Side-chain substitutions in an antibody Fv against Enterococcus RelE

One face of RelE, an addiction module toxin from Enterococcus, sets hydrophobic side chains beside acidic and polar ones, across helices and a short strand. That mixture poses a chemical problem: covering nonpolar surface is generally favorable, but stripping water from the charges next to it has a cost.

The target sequence was: MGNSLYSLSIAAQVERDLKEITFYLTELGMYQTNVDQLVNNIFDGLDQLQTHPLSGSPLANKTIIPTEIRYLIIDEYLIFYEVVERAVNVYRILSSKQDFINILKLN

The starting Fv was: VH: QVQLVQSGAEVKKPGASVKVSCKASGYTIFIYNMHWVRQAPGQGLEWMGYINPFGGTTKYNEKFKGKATMTSDTSASTAYMELSSLRSDDTAVYYCARQNEPKNYLDYWGQGTTVTVSS VL: DIVMTQSPSTLSASVGDRVTITCKASQSVSNKLAWYQQKPGKAPKLLISDASTLRSGVPSRFSGSGSGTEFTLTISSLQPDDFATYFCQQSDSDPWTFGQGTKLEIK

A model of the two together, with the target as the first chain:
Amino acid sequence: MGNSLYSLSIAAQVERDLKEITFYLTELGMYQTNVDQLVNNIFDGLDQLQTHPLSGSPLANKTIIPTEIRYLIIDEYLIFYEVVERAVNVYRILSSKQDFINILKLN
Amino acid sequence: QVQLVQSGAEVKKPGASVKVSCKASGYTIFIYNMHWVRQAPGQGLEWMGYINPFGGTTKYNEKFKGKATMTSDTSASTAYMELSSLRSDDTAVYYCARQNEPKNYLDYWGQGTTVTVSS
Amino acid sequence: DIVMTQSPSTLSASVGDRVTITCKASQSVSNKLAWYQQKPGKAPKLLISDASTLRSGVPSRFSGSGSGTEFTLTISSLQPDDFATYFCQQSDSDPWTFGQGTKLEIK
Repeated sequence: MGNSLYSLSIAAQVERDLKEITFYLTELGMYQTNVDQLVNNIFDGLDQLQTHPLSGSPLANKTIIPTEIRYLIIDEYLIFYEVVERAVNVYRILSSKQDFINILKLN
Repeated sequence: QVQLVQSGAEVKKPGASVKVSCKASGYTIFIYNMHWVRQAPGQGLEWMGYINPFGGTTKYNEKFKGKATMTSDTSASTAYMELSSLRSDDTAVYYCARQNEPKNYLDYWGQGTTVTVSS
Repeated sequence: DIVMTQSPSTLSASVGDRVTITCKASQSVSNKLAWYQQKPGKAPKLLISDASTLRSGVPSRFSGSGSGTEFTLTISSLQPDDFATYFCQQSDSDPWTFGQGTKLEIK
């Protein structure tokens, strides 16, 4: 029974991450409708975190360094976020095939 | 507390143009499509289309292609709709409304902007 | 375009009455149907999504039912605050379309 929404706080890097993803996929020849659908799926995931902030997985299970970062899987992409009080702080959106542990400085 | 605040009422002559703004607060604008809906005096609601503020992609109801132009500025958290070549039958209240992802409903609405076109 | 037809166009009722408003779609819209309430000089307010899901903060005297082509909005015991115009809206197909509205007036 979720009766209130968590706020979303989106880091400026997230918009840049998304622009890089869409540019890259377009350069690879993906149809615009498929790029748009991927972006919509990612935005649906971000919206879902406002009502189900713990629906992603703890990143700590994948690293030795303690962290409160969680990740939500959308197709081949990971949304990295942290829940702080009544806010969801979204830090990065990265491909599952990137070295995201190194990018997030958790090694 | 999501809020959409629109620009004030406009009185225009036929042939002029008008640009209505819709400033969002309480959420990140580029995540959600922004729709525009018109309501002529004493009439129902008519869907005009939307803009995806991420990347600026638009979809227009065919009826309004060439009449309406939707744009956005994510750094200002603001969506815009410009109406060109105004005619008296463009007199209406124009609403911006946020699409609820993933549910495809309009969950937050601006207060409306009255555009009056009279000679 | 999917045509949404509401009935009745105008309805007169007294406080305490049970009121039913019908919305008919020209083709199936599955459960992709919303109901909005609009008071004079105000923006519409979303009441019900997915044909029957009551939005948070909406009084329990409102209910929605139906699927496919026929939908109803019911107010079980009319209150003074409920005198308004009601719109259905389909989001199954582009363009999104609204019913013509039902004006609920005090008898």

Binder residues carry H: for the heavy chain or L: for the light chain, and target residues have no prefix. Numbering runs sequentially along each chain and follows no antibody scheme. All structures and outcomes were computed, and none was confirmed by experiment. Each candidate was made from, and compared with, the best design up to that point, called the current lead.

1. H:T28→M was expected to weaken binding. The substitution replaced a small, hydroxyl-bearing side chain in CDR-H1 with a long, flexible, nonpolar one. Neither the starting Fv nor this candidate could be placed reliably on RelE, so no contacts were available to explain the result. The starting design remained the current lead.

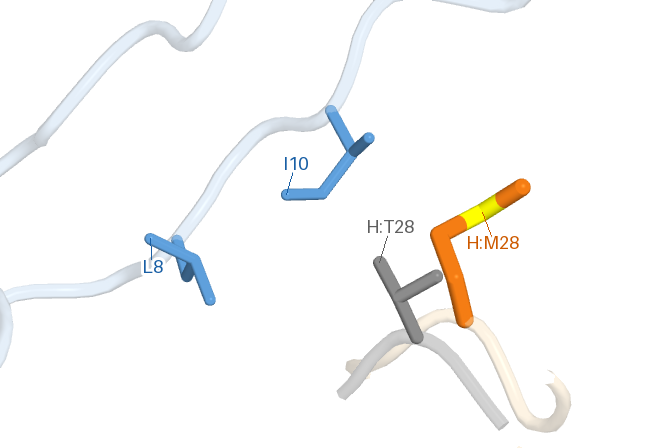
Close-up of H:T28→M, with the old side chain in gray, the new one in orange and target residues L8 and I10 in blue. Only one of the repeated predictions is pictured each time, with dashes for its possible hydrogen bonds; the discussion ignores those that don't recur across predictions.

2. Following H:T28→L, predicted binding to the target was reduced. Leucine offered a branched hydrophobic group at the same position, but the binding geometry stayed uncertain and revealed no cause. With two larger nonpolar residues ranked below threonine, extra bulk here seemed unhelpful, and H:T28 was retained.

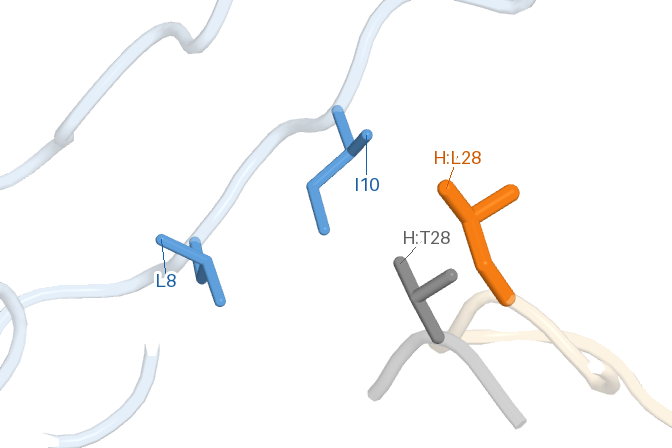
H:T28→L, drawn with target residues L8 and I10.

3. The candidate carrying H:N100→R outperformed the current lead in predicted binding. With asparagine at this CDR-H3 position, the Fv had lacked a well-defined placement. With arginine it had one, in which H:R100 formed salt bridges with D44 and D47, lay against F43 and hydrogen-bonded to the F43 backbone. Arginine ends a long aliphatic stem with a positive charge, which plausibly suited a helix presenting two carboxylates beside an aromatic ring. This candidate became the current lead.

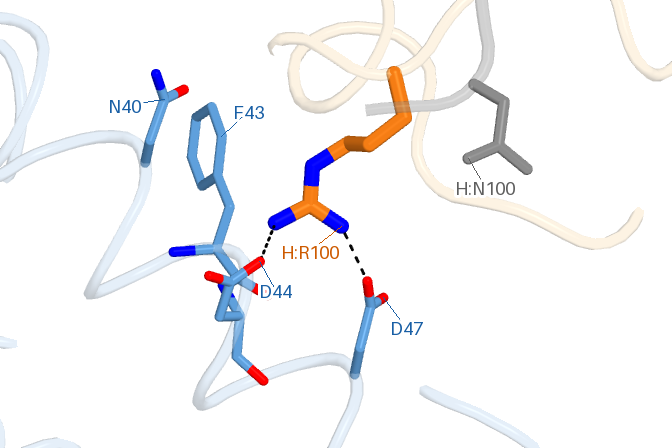
H:N100→R with target residues N40, F43, D44 and D47, the previous binder superimposed on the new pose.

4. After H:R100→F, the computed affinity for the target was far lower. Phenylalanine could in principle have rested against F43, but it could supply neither the salt bridges nor the side-chain hydrogen bonding of arginine, and the complex no longer had a dependable geometry. Bulk alone apparently could not stand in for those polar interactions. H:R100 stayed.

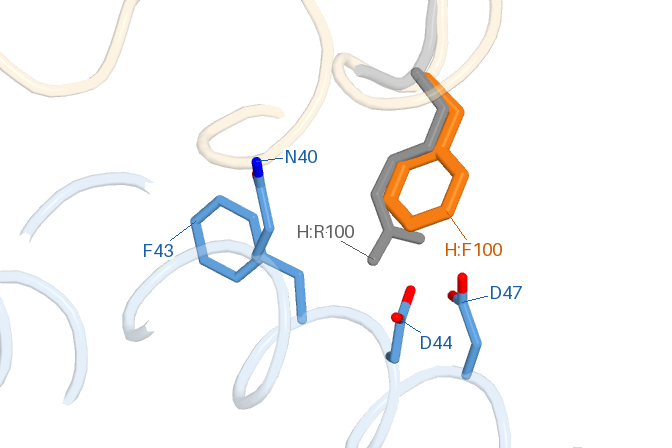
H:R100→F with target residues N40, F43, D44 and D47, the variant superimposed on the earlier design's pose.

5. Taken together, H:T28→S/H:F30→L appeared to favor modelled binding strongly. Both substitutions made CDR-H1 side chains smaller. H:S28 touched I10 as threonine had, while H:L30 kept the phenylalanine's contacts with I10 and E15 but gave up L18 and F43. Elsewhere, the H:G26 backbone gained a hydrogen bond to Q50 and H:I31 settled against L46 and D47, although H:R100 lost its bond to the F43 backbone and its salt bridge with D47. The slimmer loop may have seated better as a whole, but neither substitution could be credited separately. Both were carried forward.

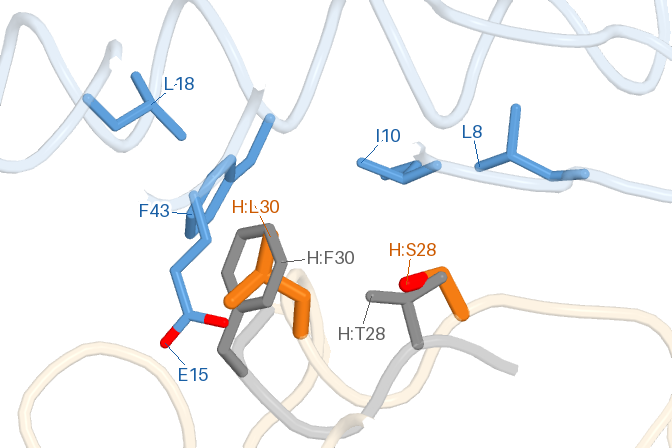
H:T28→S/H:F30→L, drawn with target residues L8, I10, E15, L18 and F43.

6. H:R100→S was expected to weaken binding. In the current lead, the arginine paired with D44, lay against F43 and D44, and hydrogen-bonded to the N40 backbone. Serine made no consistent contact with RelE, and the neighboring H:E101 now sat close to the like charges of D44 and D47. The arginine had probably both gripped the acidic patch and offset the binder's own negative charge, and it was kept.

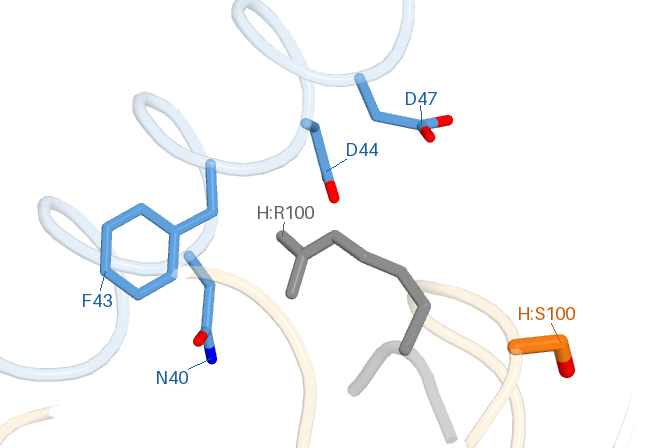
H:R100→S, drawn with target residues N40, F43, D44 and D47.

7. Following H:S28→G/H:F54→R, predicted binding was greatly reduced. H:F54 in CDR-H2 had covered a largely nonpolar surface formed by L18, K19, T22, V39 and F43. Arginine instead touched I10 and F43 and made a salt bridge with E15, while glycine at H:28 left I10 and only grazed L5 and Q50. The Fv shifted, bringing H:E101 onto F43 and H:P102 onto V39 and N40. It lost the hydrogen bonds from H:G26 to Q50 and from H:Y32 to D47, along with the contact between H:L30 and E15. Losing the aromatic cover was a plausible cause, though glycine may also have loosened CDR-H1. Neither substitution was kept.

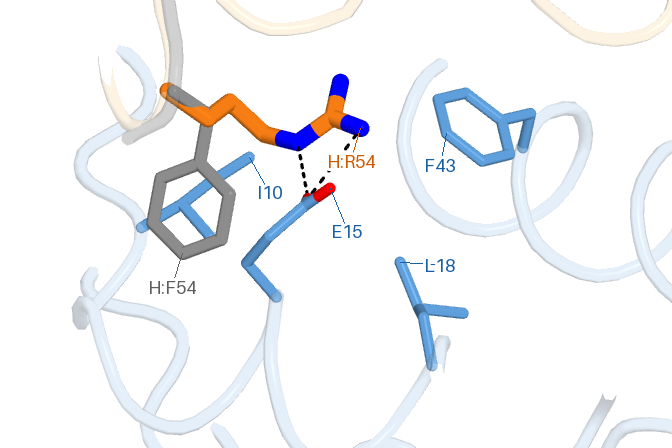
H:F54→R with target residues I10, E15, L18 and F43, the previous binder superimposed on the new pose.

8. The candidate carrying H:P102→T far outperformed the current lead in modelled binding. Proline at this CDR-H3 position had made no lasting contact, whereas threonine nestled against N40 and D44 and hydrogen-bonded to D44. H:E101 also came to rest on N40, and H:R100 gained contact with D47 while giving up F43 and its bond to the N40 backbone. Threonine brings a hydroxyl and a backbone NH, both absent from proline, and a hydrogen-bond donor likely suited the nearby carboxylate. This candidate became the current lead.

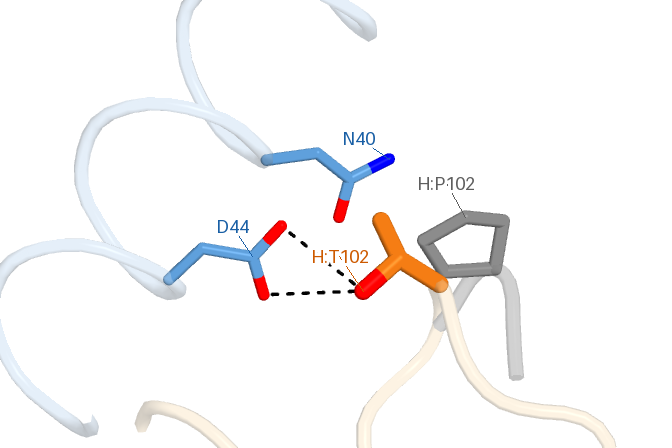
H:P102→T, drawn with target residues N40 and D44.

9. After H:L30→I/H:I31→L, the predicted affinity was much lower. The exchange preserved the composition of CDR-H1 and moved only the branch points of two side chains. H:I30 kept E15 but lost I10, and H:L31 kept F43 and L46 but lost D47. H:R100 also traded its packing against D47 for F43. Shape seemed to matter beyond hydrophobicity, although the loss could not be assigned to either position. The pair was dropped.

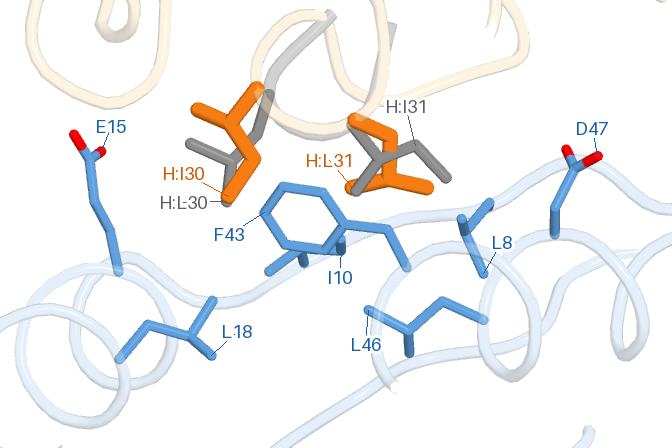
H:L30→I/H:I31→L, drawn with target residues L8, I10, E15, L18, F43, L46 and D47.

10. Taken on its own, H:G26→M appeared to be about neutral for predicted binding. This CDR-H1 glycine had used its main chain to hydrogen-bond with the L8 backbone and with Q50. Methionine preserved both bonds and added a contact with S7, to no clear benefit, which suggested that the position worked mainly through its backbone. The current lead kept glycine.

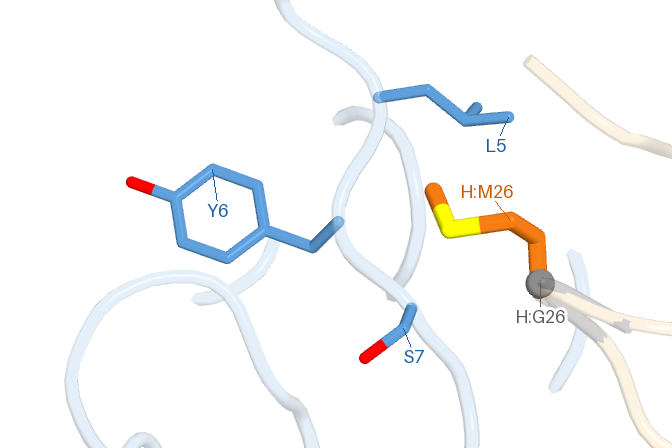
H:G26→M, drawn with target residues L5, Y6 and S7.

11. H:E101→S was expected to weaken binding. The CDR-H3 glutamate had rested against N40. Serine hydrogen-bonded to that residue instead, and H:R100 picked up a contact with F43. These contacts did not readily explain the decline, though a new hydrogen bond at a surface often just replaces one with water. H:E101 was retained.

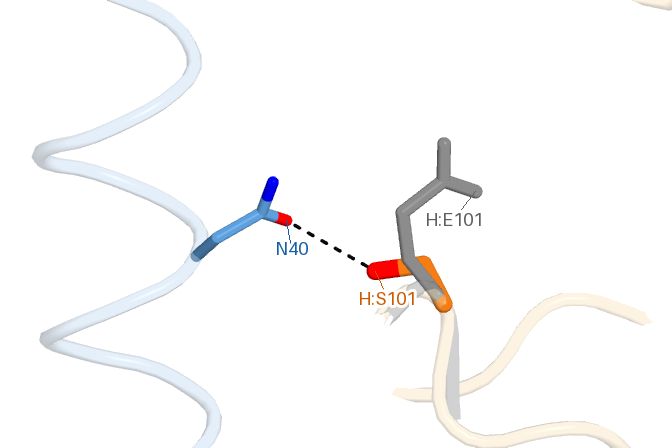
H:E101→S, drawn with target residue N40.

12. Following H:E101→L, computed binding was sharply reduced. Leucine lay against F43 instead of N40, while H:R100 gained a salt bridge with D47 and lost a hydrogen bond to N40. Both replacements for glutamate had given up its packing against N40, so that contact, or the loop shape that went with it, may have mattered more than the interactions gained. The current lead was unchanged.

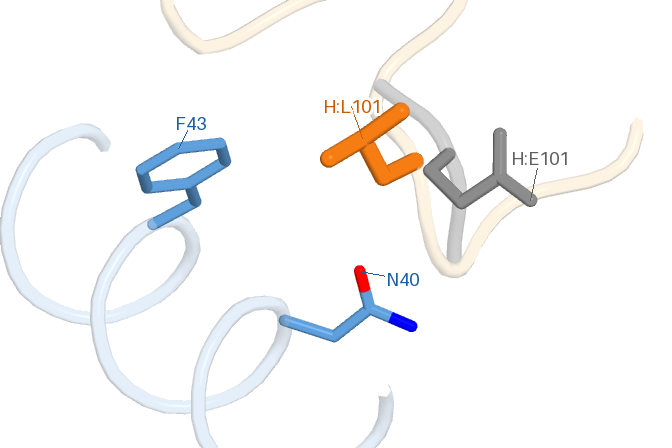
H:E101→L, drawn with target residues N40 and F43.

13. The candidate carrying H:T102→V fell short of the current lead in predicted binding. Valine has nearly the shape of threonine, with a methyl in place of the hydroxyl. It lost both the hydrogen bond and the packing with D44, and only brushed N40. Since valine also has a backbone NH, the comparison pointed to the hydroxyl as part of threonine's advantage over proline. H:T102 stayed.

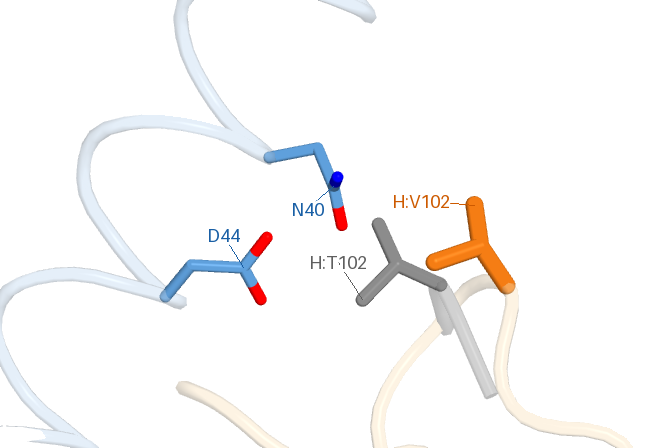
H:T102→V, drawn with target residues N40 and D44.

14. After H:S28→I, the modelled affinity was far lower. Isoleucine touched L8, S9 and I10, where serine had touched only I10. However, H:G26 lost its main-chain hydrogen bond with L8, H:L30 lost I10 and H:F54 lost E15. The larger side chain probably propped the loop away from the target strand, in keeping with the earlier results for methionine and leucine here. Serine was retained.

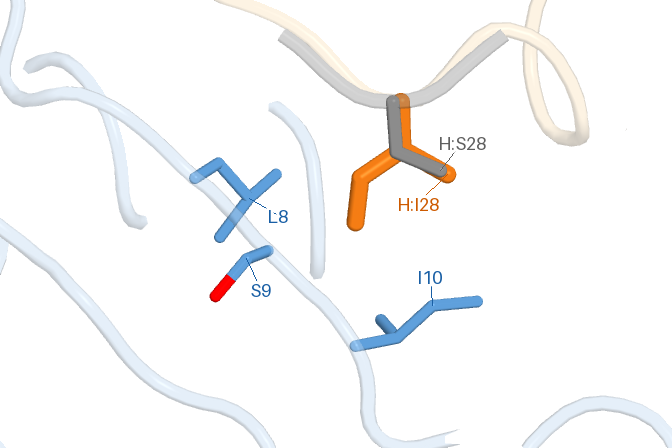
H:S28→I, drawn with target residues L8, S9 and I10.

15. Taken on its own, H:Y32→R appeared to disfavor predicted binding strongly. The CDR-H1 tyrosine had lain against D47 and hydrogen-bonded to it. Arginine stayed against D47 and formed salt bridges with both D44 and D47, but H:R100 lost its interactions with N40, D44 and D47. New contacts from H:L30 to F43 and from H:T74 to E15 did not compensate. The two arginines seemed to compete for one acidic patch, and the substitution was not kept.

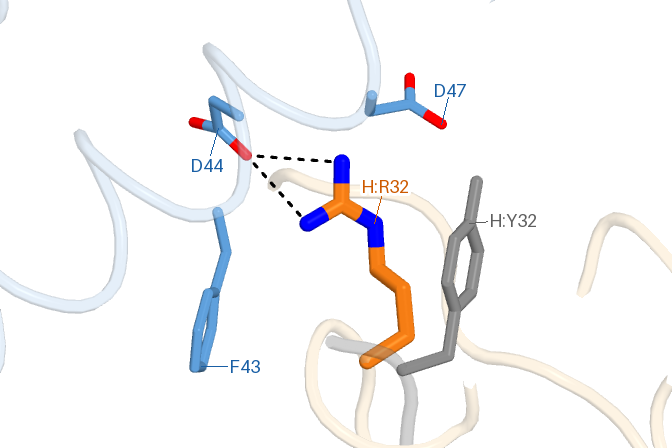
H:Y32→R, drawn with target residues F43, D44 and D47.

The best design overall was candidate 8, which carried H:T28→S/H:F30→L/H:N100→R/H:P102→T. It ranked far above the starting Fv in predicted binding, and its interface was modelled with confidence.

Its sequence was: VH: QVQLVQSGAEVKKPGASVKVSCKASGYSILIYNMHWVRQAPGQGLEWMGYINPFGGTTKYNEKFKGKATMTSDTSASTAYMELSSLRSDDTAVYYCARQRETKNYLDYWGQGTTVTVSS VL: DIVMTQSPSTLSASVGDRVTITCKASQSVSNKLAWYQQKPGKAPKLLISDASTLRSGVPSRFSGSGSGTEFTLTISSLQPDDFATYFCQQSDSDPWTFGQGTKLEIK

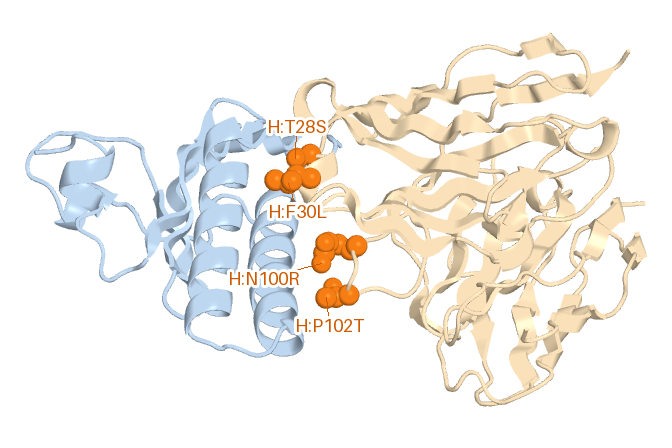
The whole final complex, with RelE in pale blue, the Fv in pale orange and the side chains that differ from the start as orange spheres.

Against this face of RelE, the predictions favored an interface carried by the heavy chain. At the polar patch of N40, D44 and D47, they preferred arginine at H:100 to pair with D44, glutamate at H:101 against N40, a small hydroxyl-bearing threonine at H:102, and tyrosine at H:32 bonded to D47. Over the more hydrophobic surface, they favored leucine at H:30 on I10, isoleucine at H:31 on F43 and L46, and phenylalanine at H:54 across L18, V39 and F43, although these three positions were varied only in double substitutions. Along the strand, a small serine at H:28 appeared to leave the H:G26 backbone free to bond with L8 and Q50.

The predictions disfavored bulk at H:28, an uncharged residue at H:100, serine or leucine at H:101, loss of the hydroxyl at H:102 and a second arginine at H:32. Added contacts and salt bridges did not by themselves signal improvement, and each had to be weighed against what the neighboring residues gave up.